# Practice Problems: Mutations in a Minibinder Against a Vibrio Tail Fiber Protein

The target is a tail fiber domain-containing protein from Vibrio, possibly one domain of it.

Target sequence: MNNFIVSIVSICAIYSGAAQANIGGICCPFSDSSMKNSISSLTYSEASQVLKLDSKKYTWKEDGSKDIGFIAQDVEKLFPELVHEREGKKTVDYDKLIAPILTIIKQQQAQIDILEDRINKNKH

Starting minibinder sequence: GGSSSMASLIALLQKQQANNQALLKILSNGSEDSAEELKALLKAMDDDDDDDDDDDDDDDSSSSDAMAALFKMAQKQRKEPKKLLKKAIQ

This is the structural model for those sequences.
């Protein structure tokens, strides 16, 4: 009994040190550059494919609740890397859409600035 | 949750892209008939954006702070072409 309790405490203490490094991965996924190859900027041409997605509204069969989202099969046609399969059902990694969305927002702001400049020149 | 917030954000960006392209096309075609086309675009934008006058109370409890920030940026961007369009009509 006492040896088993001491072993568990010792393992937890050592593992707690290593687990503290891993706890950051639970809430915050790793993204360090040393873990990545072939890093390049996401172009607007690549990011704008997100604008081809068709937002759907639907009713869940399980509880009748209404929701808005994407159909996984539609996402898979454009971004197969965002679609995974679990137990015969497809899932979508929505969080990875944040990066292309930022690229799109930046480009749309640039388009608005161009429109403003053209309107100001046309009024003169 | 987070999936419905993401879909709503992408839908906003799709509308913004369409509005920007429509406005750019009208401004590229020349000035003579532009006023009627600009008024028609403004009317279409108003019809799409009902009930979107003041969303300060919209406390989006999405799963990420980055998502909420992007949503607010997209909502603010949506108002800029409308302001430009009203300026161009006057």
């Amino acid at each position: 009994m006492n040896n088993f309790i001491v072993s568990i405490v010792s393992i937890c203490a050592i593992y707690s040190g290593a687990a503290q490094a891993n706890i950051g991965g639970i809430c915050c996924p790793f993204s360090d550059s040393s873990m990545k190859n072939s890093i390049s900027s996401l172009t607007y041409s690549e990011a704008s494919q997100v604008l081809k997605l068709d937002s759907k509204k639907y009713t869940w069969k399980e509880d009748g609740s209404k929701d808005i989202g994407f159909i996984a099969q539609d996402v898979e046609k454009l971004f197969p890397e965002l679609v995974h399969e679990r137990e015969g059902k497809k899932t979508v990694d929505y969080d990875k859409l944040i990066a292309p969305i930022l690229t799109i927002i930046k480009q749309q702001q640039a388009q608005i600035d161009i429109l403003e400049d053209r309107i100001n020149k046309n009024k003169h | 949750g987070g999936s419905s917030s993401m879909a709503s954000l992408i839908a906003l960006l799709q509308k913004q892209q369409a509005n920007n392209q429509a406005l750019l096309k009208i401004l590229s075609n020349g000035s003579e008939d532009s006023a009627e086309e600009l008024k028609a675009l403004l009317k279409a934008m108003d019809d799409d954006d009902d009930d979107d006058d003041d969303d300060d109370d919209d406390d989006d409890s999405s799963s990420s702070d980055a998502m909420a920030a992007l949503f607010k940026m997209a909502q603010k961007q949506r108002k800029e072409p409308k302001k430009l369009l009203k300026k161009a009509i006057q």

Nothing here was measured in a laboratory: the structures are modelled, and each effect is called from how a structure prediction model scores the interface.

1. Problem: If L9Y went into helix 1 of the binder, would the complex with the target be more or less stable than the incumbent, here the starting design?
Solution: Much less stable, by prediction. In the incumbent, L9 rests against the target's I101. With Y9 the model finds no placement it trusts, so there are no new contacts to read. A plausible reason is that tyrosine's bulkier ring and polar hydroxyl suit this greasy spot less well than leucine. The incumbent stays.

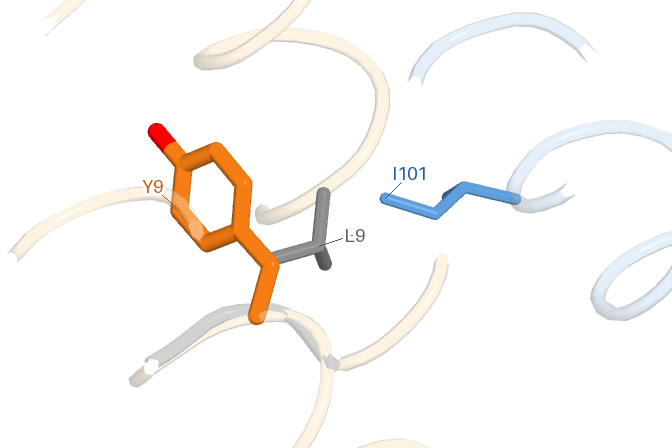
Close-up of L9Y, with the old side chain gray, the new one orange and the target's I101 blue. Each close-up shows one of several predicted models, with close polar atoms joined by dashes; the text counts only contacts that most of the models share.

2. Problem: May I ask you to tell me whether the Q14F, L70A, E80L mutant, altered in helices 1 and 3, is predicted to bind the target less or more avidly than the incumbent?
Solution: Far less avidly, the model predicts. In the incumbent, binder Q14 hydrogen-bonds through its side chain to the backbone of target L51 and L53, L70 packs against target I98, I101 and I105, and E80 hydrogen-bonds to target Q109 while touching I112. The mutant has no trustworthy pose. Losing leucine's bulk at 70 may contribute, but the three mutations came together and none can be singled out. The incumbent stays.

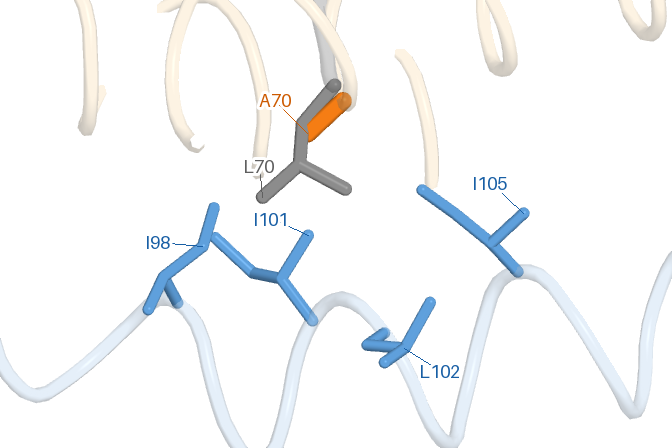
Close-up of L70A, with the target's I98, I101, L102 and I105.

3. Problem: Describe the predicted binding consequence of L27Q, near the end of the binder's helix 1.
Solution: Decline, and a large one. L27 packs on the target's I119 in the incumbent, while the model cannot place the Q27 mutant with any confidence. Glutamine is polar, so it is probably a poor substitute for leucine beside an isoleucine. The incumbent stays.

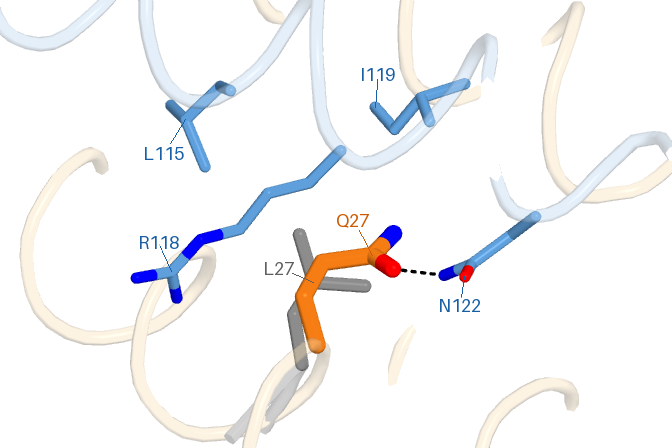
Close-up of L27Q, with the target's L115, R118, I119 and N122.

4. Problem: Is it true, as my colleague thinks, that the L9H mutant is predicted to bind the target more poorly than the incumbent? I would value your opinion.
Solution: Yes, your colleague is right about the prediction. H9 still touches the target's I101, as L9 does, but the neighboring binder residue M6 loses its own contact with I101. Histidine's polar ring is likely less at home than leucine against this isoleucine. The incumbent stays.

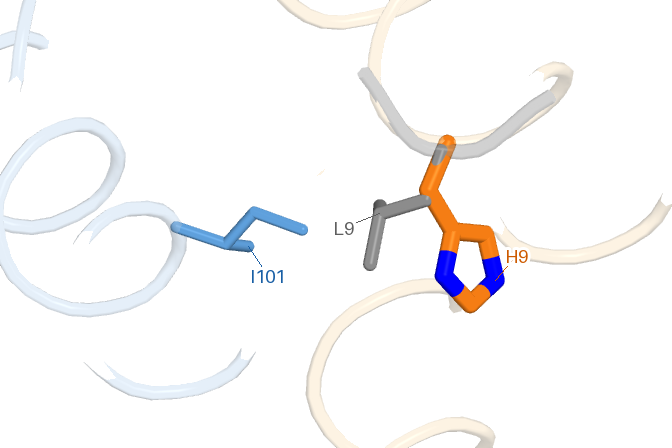
Close-up of L9H, with the target's I101.

5. Problem: Gain, loss or no change in predicted binding from E80R, in the binder's helix 3?
Solution: Gain. E80 hydrogen-bonds to the target's Q109 and packs on I112. R80 keeps I112, gives up Q109 and forms salt bridges with the target's D113 and E116. Nearby, binder Q77 exchanges its hydrogen bonds to Q109 and the backbone of I105 for one to Q108. The likely reason is charge: a positive side chain suits two acidic neighbors better than a negative one. E80R is carried forward, and its design becomes the incumbent.

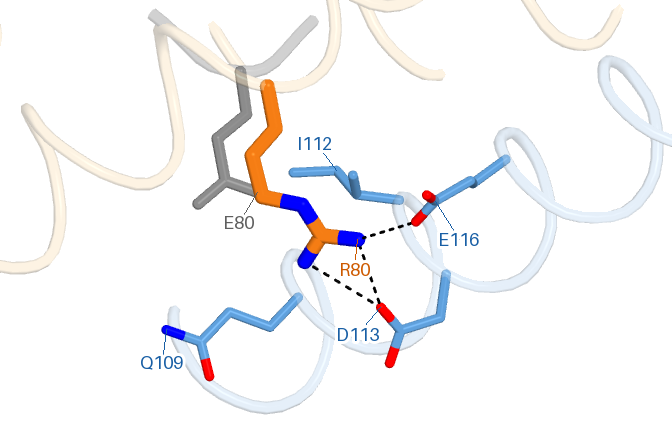
Close-up of E80R, with the target's Q109, I112, D113 and E116.

6. Problem: If A7L, M67N and A88Y went into the binder together, the first in helix 1 and the others in helix 3, would the complex be more or less stable than the incumbent?
Solution: Less stable, by prediction. Yet L7 keeps the target's G69 and F70 and adds I68, and Y88 keeps I119 and adds N122 and K123. Position 67 only grazes I98 before and after. Binder L24 does lose its packing on the target's R118, but the contacts do not really explain the decline, nor do they show which mutation is responsible. The incumbent stays.

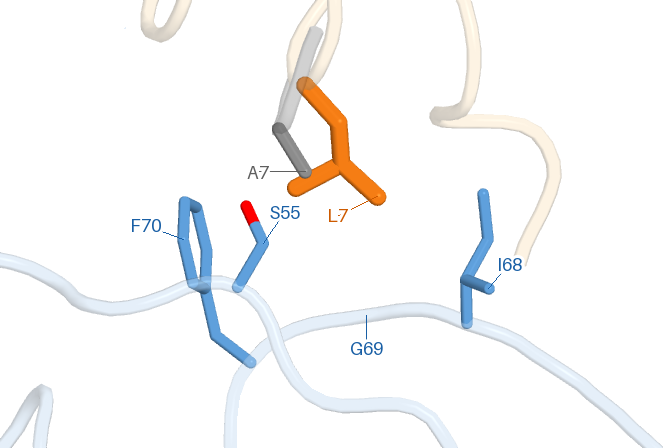
Close-up of A7L, with the target's S55, I68, G69 and F70.

7. Problem: May I ask you to tell me whether the M73I mutant, changed in helix 3, is predicted to bind the target less or more avidly than the incumbent?
Solution: Less avidly, the model predicts. M73 packs on the target's I105, whereas I73 only grazes it, and binder Q77 loses its hydrogen bond to the target's Q108. Isoleucine is shorter than methionine, which may be why it fills this spot less well. The incumbent stays.

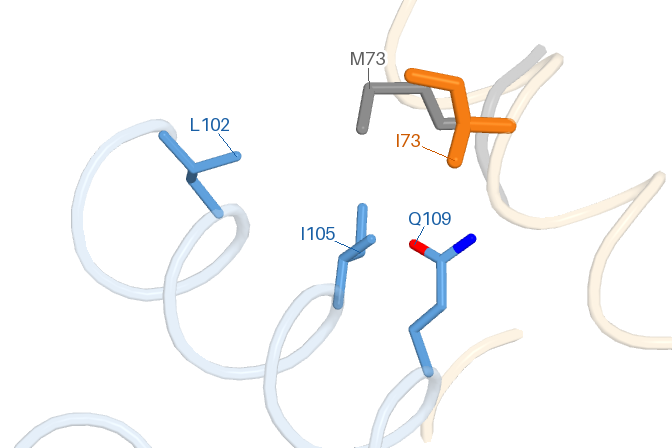
Close-up of M73I, with the target's L102, I105 and Q109.

8. Problem: Describe the predicted binding consequence of the I10L, Q17L, A88M mutant, altered twice in helix 1 and once in helix 3.
Solution: Decline, again a large one. The binder shifts on the target. I10 packs on the target's V50, F70 and I101, but L10 meets Y94 instead. Q17 hydrogen-bonds to Y44 and Q108 and packs on L51, while L17 lies against I101, I104 and I105. Position 88 stays on I119. Swapping polar Q17 for a greasy leucine may favor the new placement, though the mutations cannot be separated. The incumbent stays.

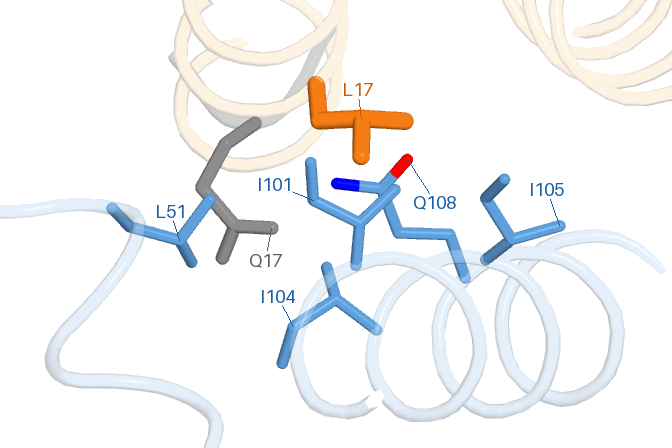
Close-up of Q17L, with the old binder laid onto the new pose and the target's L51, I101, I104, I105 and Q108.

9. Problem: Is it true, as my colleague thinks, that the R80H mutant is predicted to bind the target more poorly than the incumbent? I would value your opinion.
Solution: Yes, your colleague is right, and the predicted drop is large. R80 has salt bridges with the target's D113 and E116. H80 still packs on I112 but keeps only a hydrogen bond to E116. Binder A88 also loses its contact with I119. Histidine is shorter than arginine and much less reliably charged, which probably weakens its hold on this acidic pair. The incumbent stays.

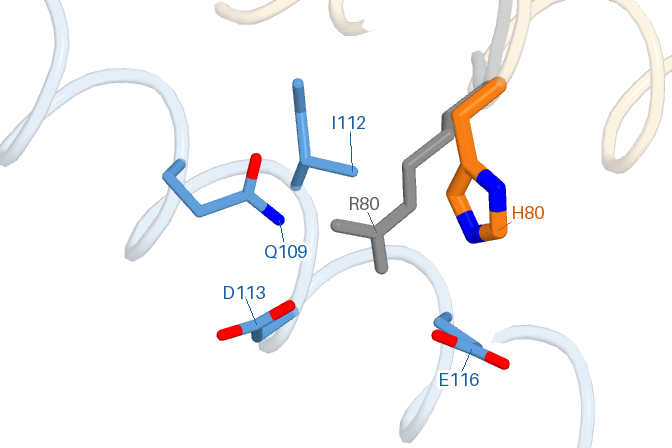
Close-up of R80H, with the target's Q109, I112, D113 and E116.

10. Problem: Gain, loss or no change in predicted binding from L70R, in the binder's helix 3?
Solution: Loss, and a large one. In the incumbent, L70 packs on the target's I98, I101, L102 and I105. R70 keeps only I98 and I105, and binder Q77 loses its hydrogen bond to Q108. A charged side chain is likely a poor fit among four greasy residues. The incumbent stays.

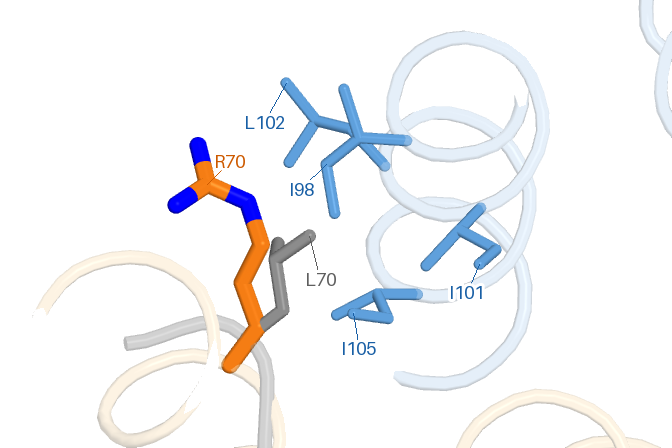
Close-up of L70R, with the target's I98, I101, L102 and I105.

11. Problem: If S3K went into the start of the binder's helix 1, would the complex be more or less stable than the incumbent?
Solution: About equally stable, by prediction. S3 hydrogen-bonds through its side chain to the backbone of the target's I68 and packs on Y94. K3 stays on Y94 but trades that bond for a hydrogen bond to Y58 and a salt bridge with D67. The new polar contacts may simply offset the lost one. The mutation is not carried forward, and the incumbent stays.

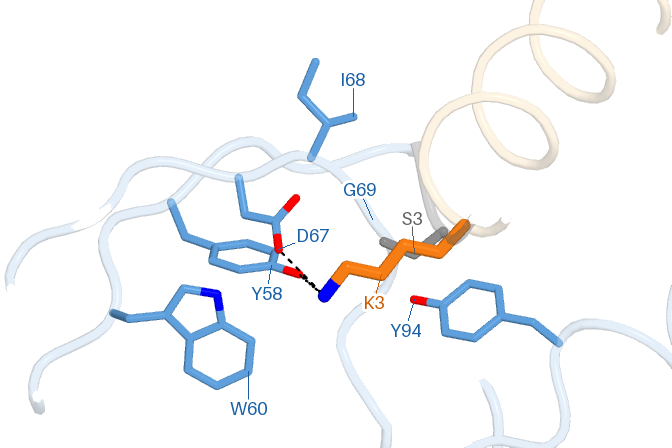
Close-up of S3K, with the target's Y58, W60, D67, I68, G69 and Y94.

12. Problem: May I ask you to tell me whether the L70H mutant is predicted to bind the target less or more avidly than the incumbent?
Solution: Less avidly, the model predicts. H70 keeps the target's I98 and L102 but loses I101 and I105, both of which L70 reaches. Binder Q77 picks up packing on Q108, without rescuing the result. As with arginine here, the polarity of the new side chain is the likely problem. The incumbent stays.

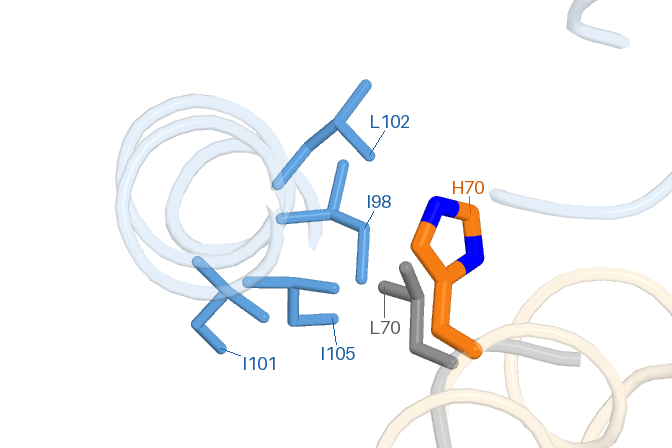
Close-up of L70H, with the target's I98, I101, L102 and I105.

13. Problem: Describe the predicted binding consequence of the Q14M, E32H, D59E mutant, altered once in helix 1 and twice in loops.
Solution: Decline. M14 still packs on the target's L51 but loses the side-chain hydrogen bonds that Q14 makes to the backbone of L51 and L53. Methionine cannot replace those bonds, which may account for the result. Positions 32 and 59 have no steady target contact before or after, but their share is untested. The incumbent stays.

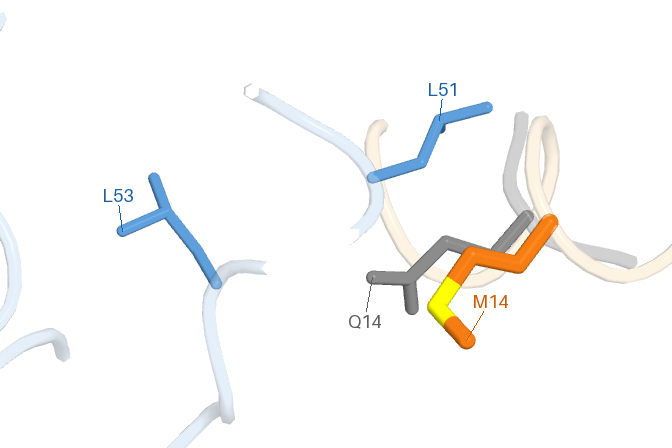
Close-up of Q14M, with the target's L51 and L53.

14. Problem: Is it true, as my colleague thinks, that the P81L mutant, changed in helix 3, is predicted to bind the target more poorly than the incumbent? I would value your opinion.
Solution: No, it is predicted to bind far more strongly. The contacts do not account for so large a gain: P81 packs on the target's I112, while L81 only grazes I112 and L115. Elsewhere, binder N20 gains a hydrogen bond to the backbone of Q108. The benefit may lie within the binder, since proline generally fits poorly inside a helix and leucine fits well. P81L is carried forward, and its design becomes the incumbent.

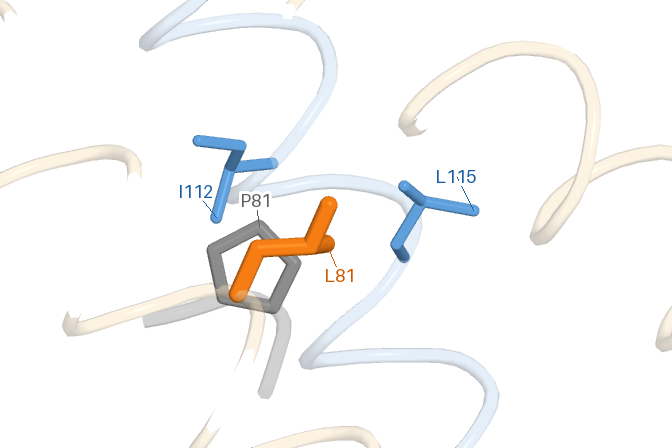
Close-up of P81L, with the target's I112 and L115.

15. Problem: Gain, loss or no change in predicted binding from L13M, in the binder's helix 1?
Solution: No change to speak of. M13 keeps the target's I101, I104 and I105, as well as the backbone hydrogen bond to Q108, and adds L51. Meanwhile, binder Q17 loses its hydrogen bond to Y44, and Q77 swaps Q108 for the backbone of I105. Both side chains are greasy and similar in size, which fits a near tie. The incumbent stays.

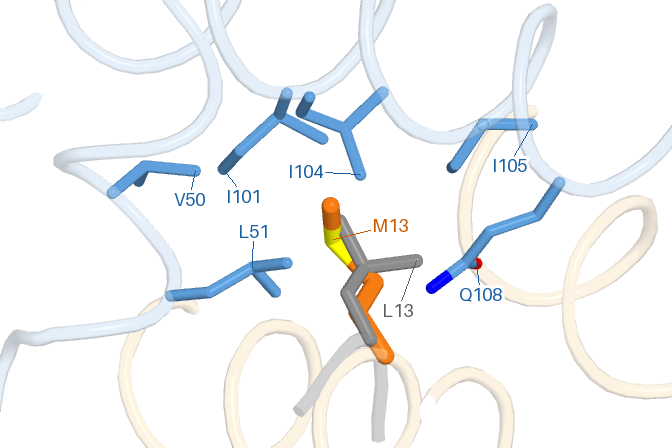
Close-up of L13M, with the target's V50, L51, I101, I104, I105 and Q108.

16. Problem: If A7V, D54S and Q77N went into the binder together, in helix 1, a loop and helix 3, would the complex be more or less stable than the incumbent?
Solution: More stable, by prediction. V7 keeps the target's G69 and F70 and adds S55 and I68. N77 still packs on Q109 and I112 but hydrogen-bonds to the backbone of I105 rather than to Q108. Position 54 has no steady target contact either way. Binder L81 now packs properly on I112, and L84 adds L115 and I119. Valine's extra bulk over alanine may help, but the three mutations are not separated. All three are carried forward, and this design becomes the incumbent.

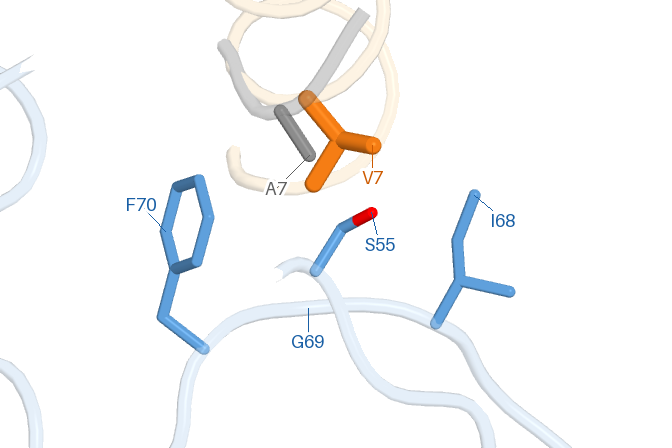
Close-up of A7V, with the target's S55, I68, G69 and F70.

17. Problem: May I ask you to tell me whether the L13F, L23A, L70I mutant, altered twice in helix 1 and once in helix 3, is predicted to bind the target less or more avidly than the incumbent?
Solution: Less avidly, the model predicts. F13 keeps all of L13's contacts, and A23 still touches the target's L115. I70, however, holds only I98 and L102, losing I101 and I105. Binder S28 also loses its hydrogen bond to R118. The smaller side chain at 23 and the different shape at 70 may both cost something, but their shares are unknown. The incumbent stays.

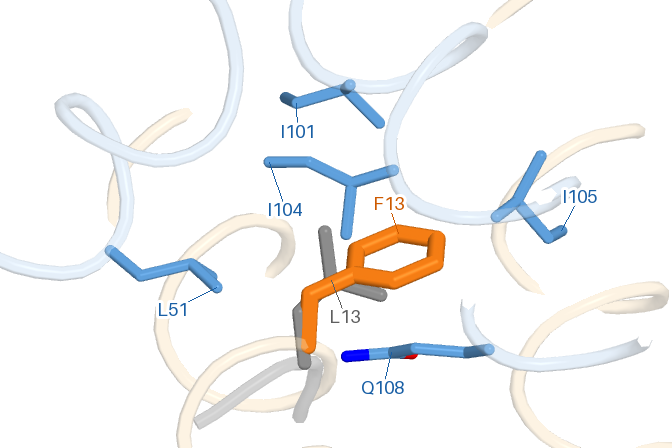
Close-up of L13F, with the target's L51, I101, I104, I105 and Q108.

The overall best is therefore the mutant from problem 16, which carries A7V, D54S, Q77N, E80R and P81L. It is predicted to bind far better than the starting design, with a confidently modelled interface.

Final minibinder sequence: GGSSSMVSLIALLQKQQANNQALLKILSNGSEDSAEELKALLKAMDDDDDDDDSDDDDDDSSSSDAMAALFKMAQKNRKRLKKLLKKAIQ

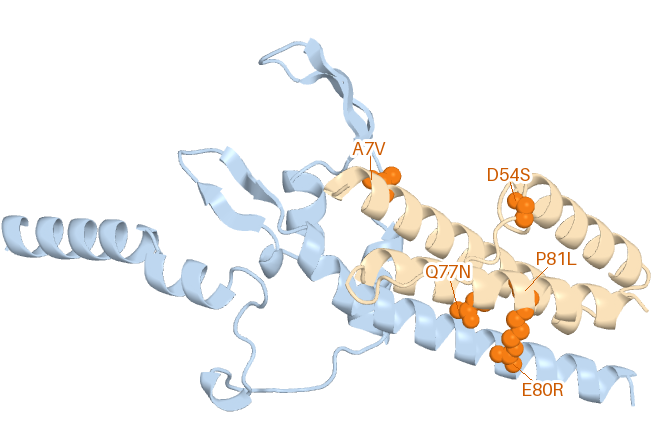
The whole final complex, with the target pale blue, the binder pale orange and the side chains that differ from the start shown as orange spheres.

What does this target want from a binder? The predictions favor two helices lying along its greasy stripe, which includes I98, I101, L102, I105, I112, L115 and I119. Binder positions 9, 27 and 70 favor leucine. Polar replacements tested alone at each of them are predicted to hurt, and alanine and isoleucine at 70 appear only in losing combinations. Position 13 accepts leucine or methionine, while position 73 favors methionine over isoleucine.

Polar side chains matter at the edges. Position 80 favors arginine, facing the target's D113 and E116; histidine is much worse there. Glutamine at 14 looks worth keeping for its bonds to the backbone of L51 and L53, although its replacements were only tried alongside other mutations. Position 3 tolerates serine or lysine.

Position 81 strongly favors leucine over proline, perhaps for the sake of the helix more than for contact. Valine at 7 and asparagine at 77 belong to a winning set, so their separate worth remains open. The things to avoid are polar or charged groups against the greasy stripe, the loss of positive charge beside the acidic pair, and the assumption that more contacts must mean better predicted binding.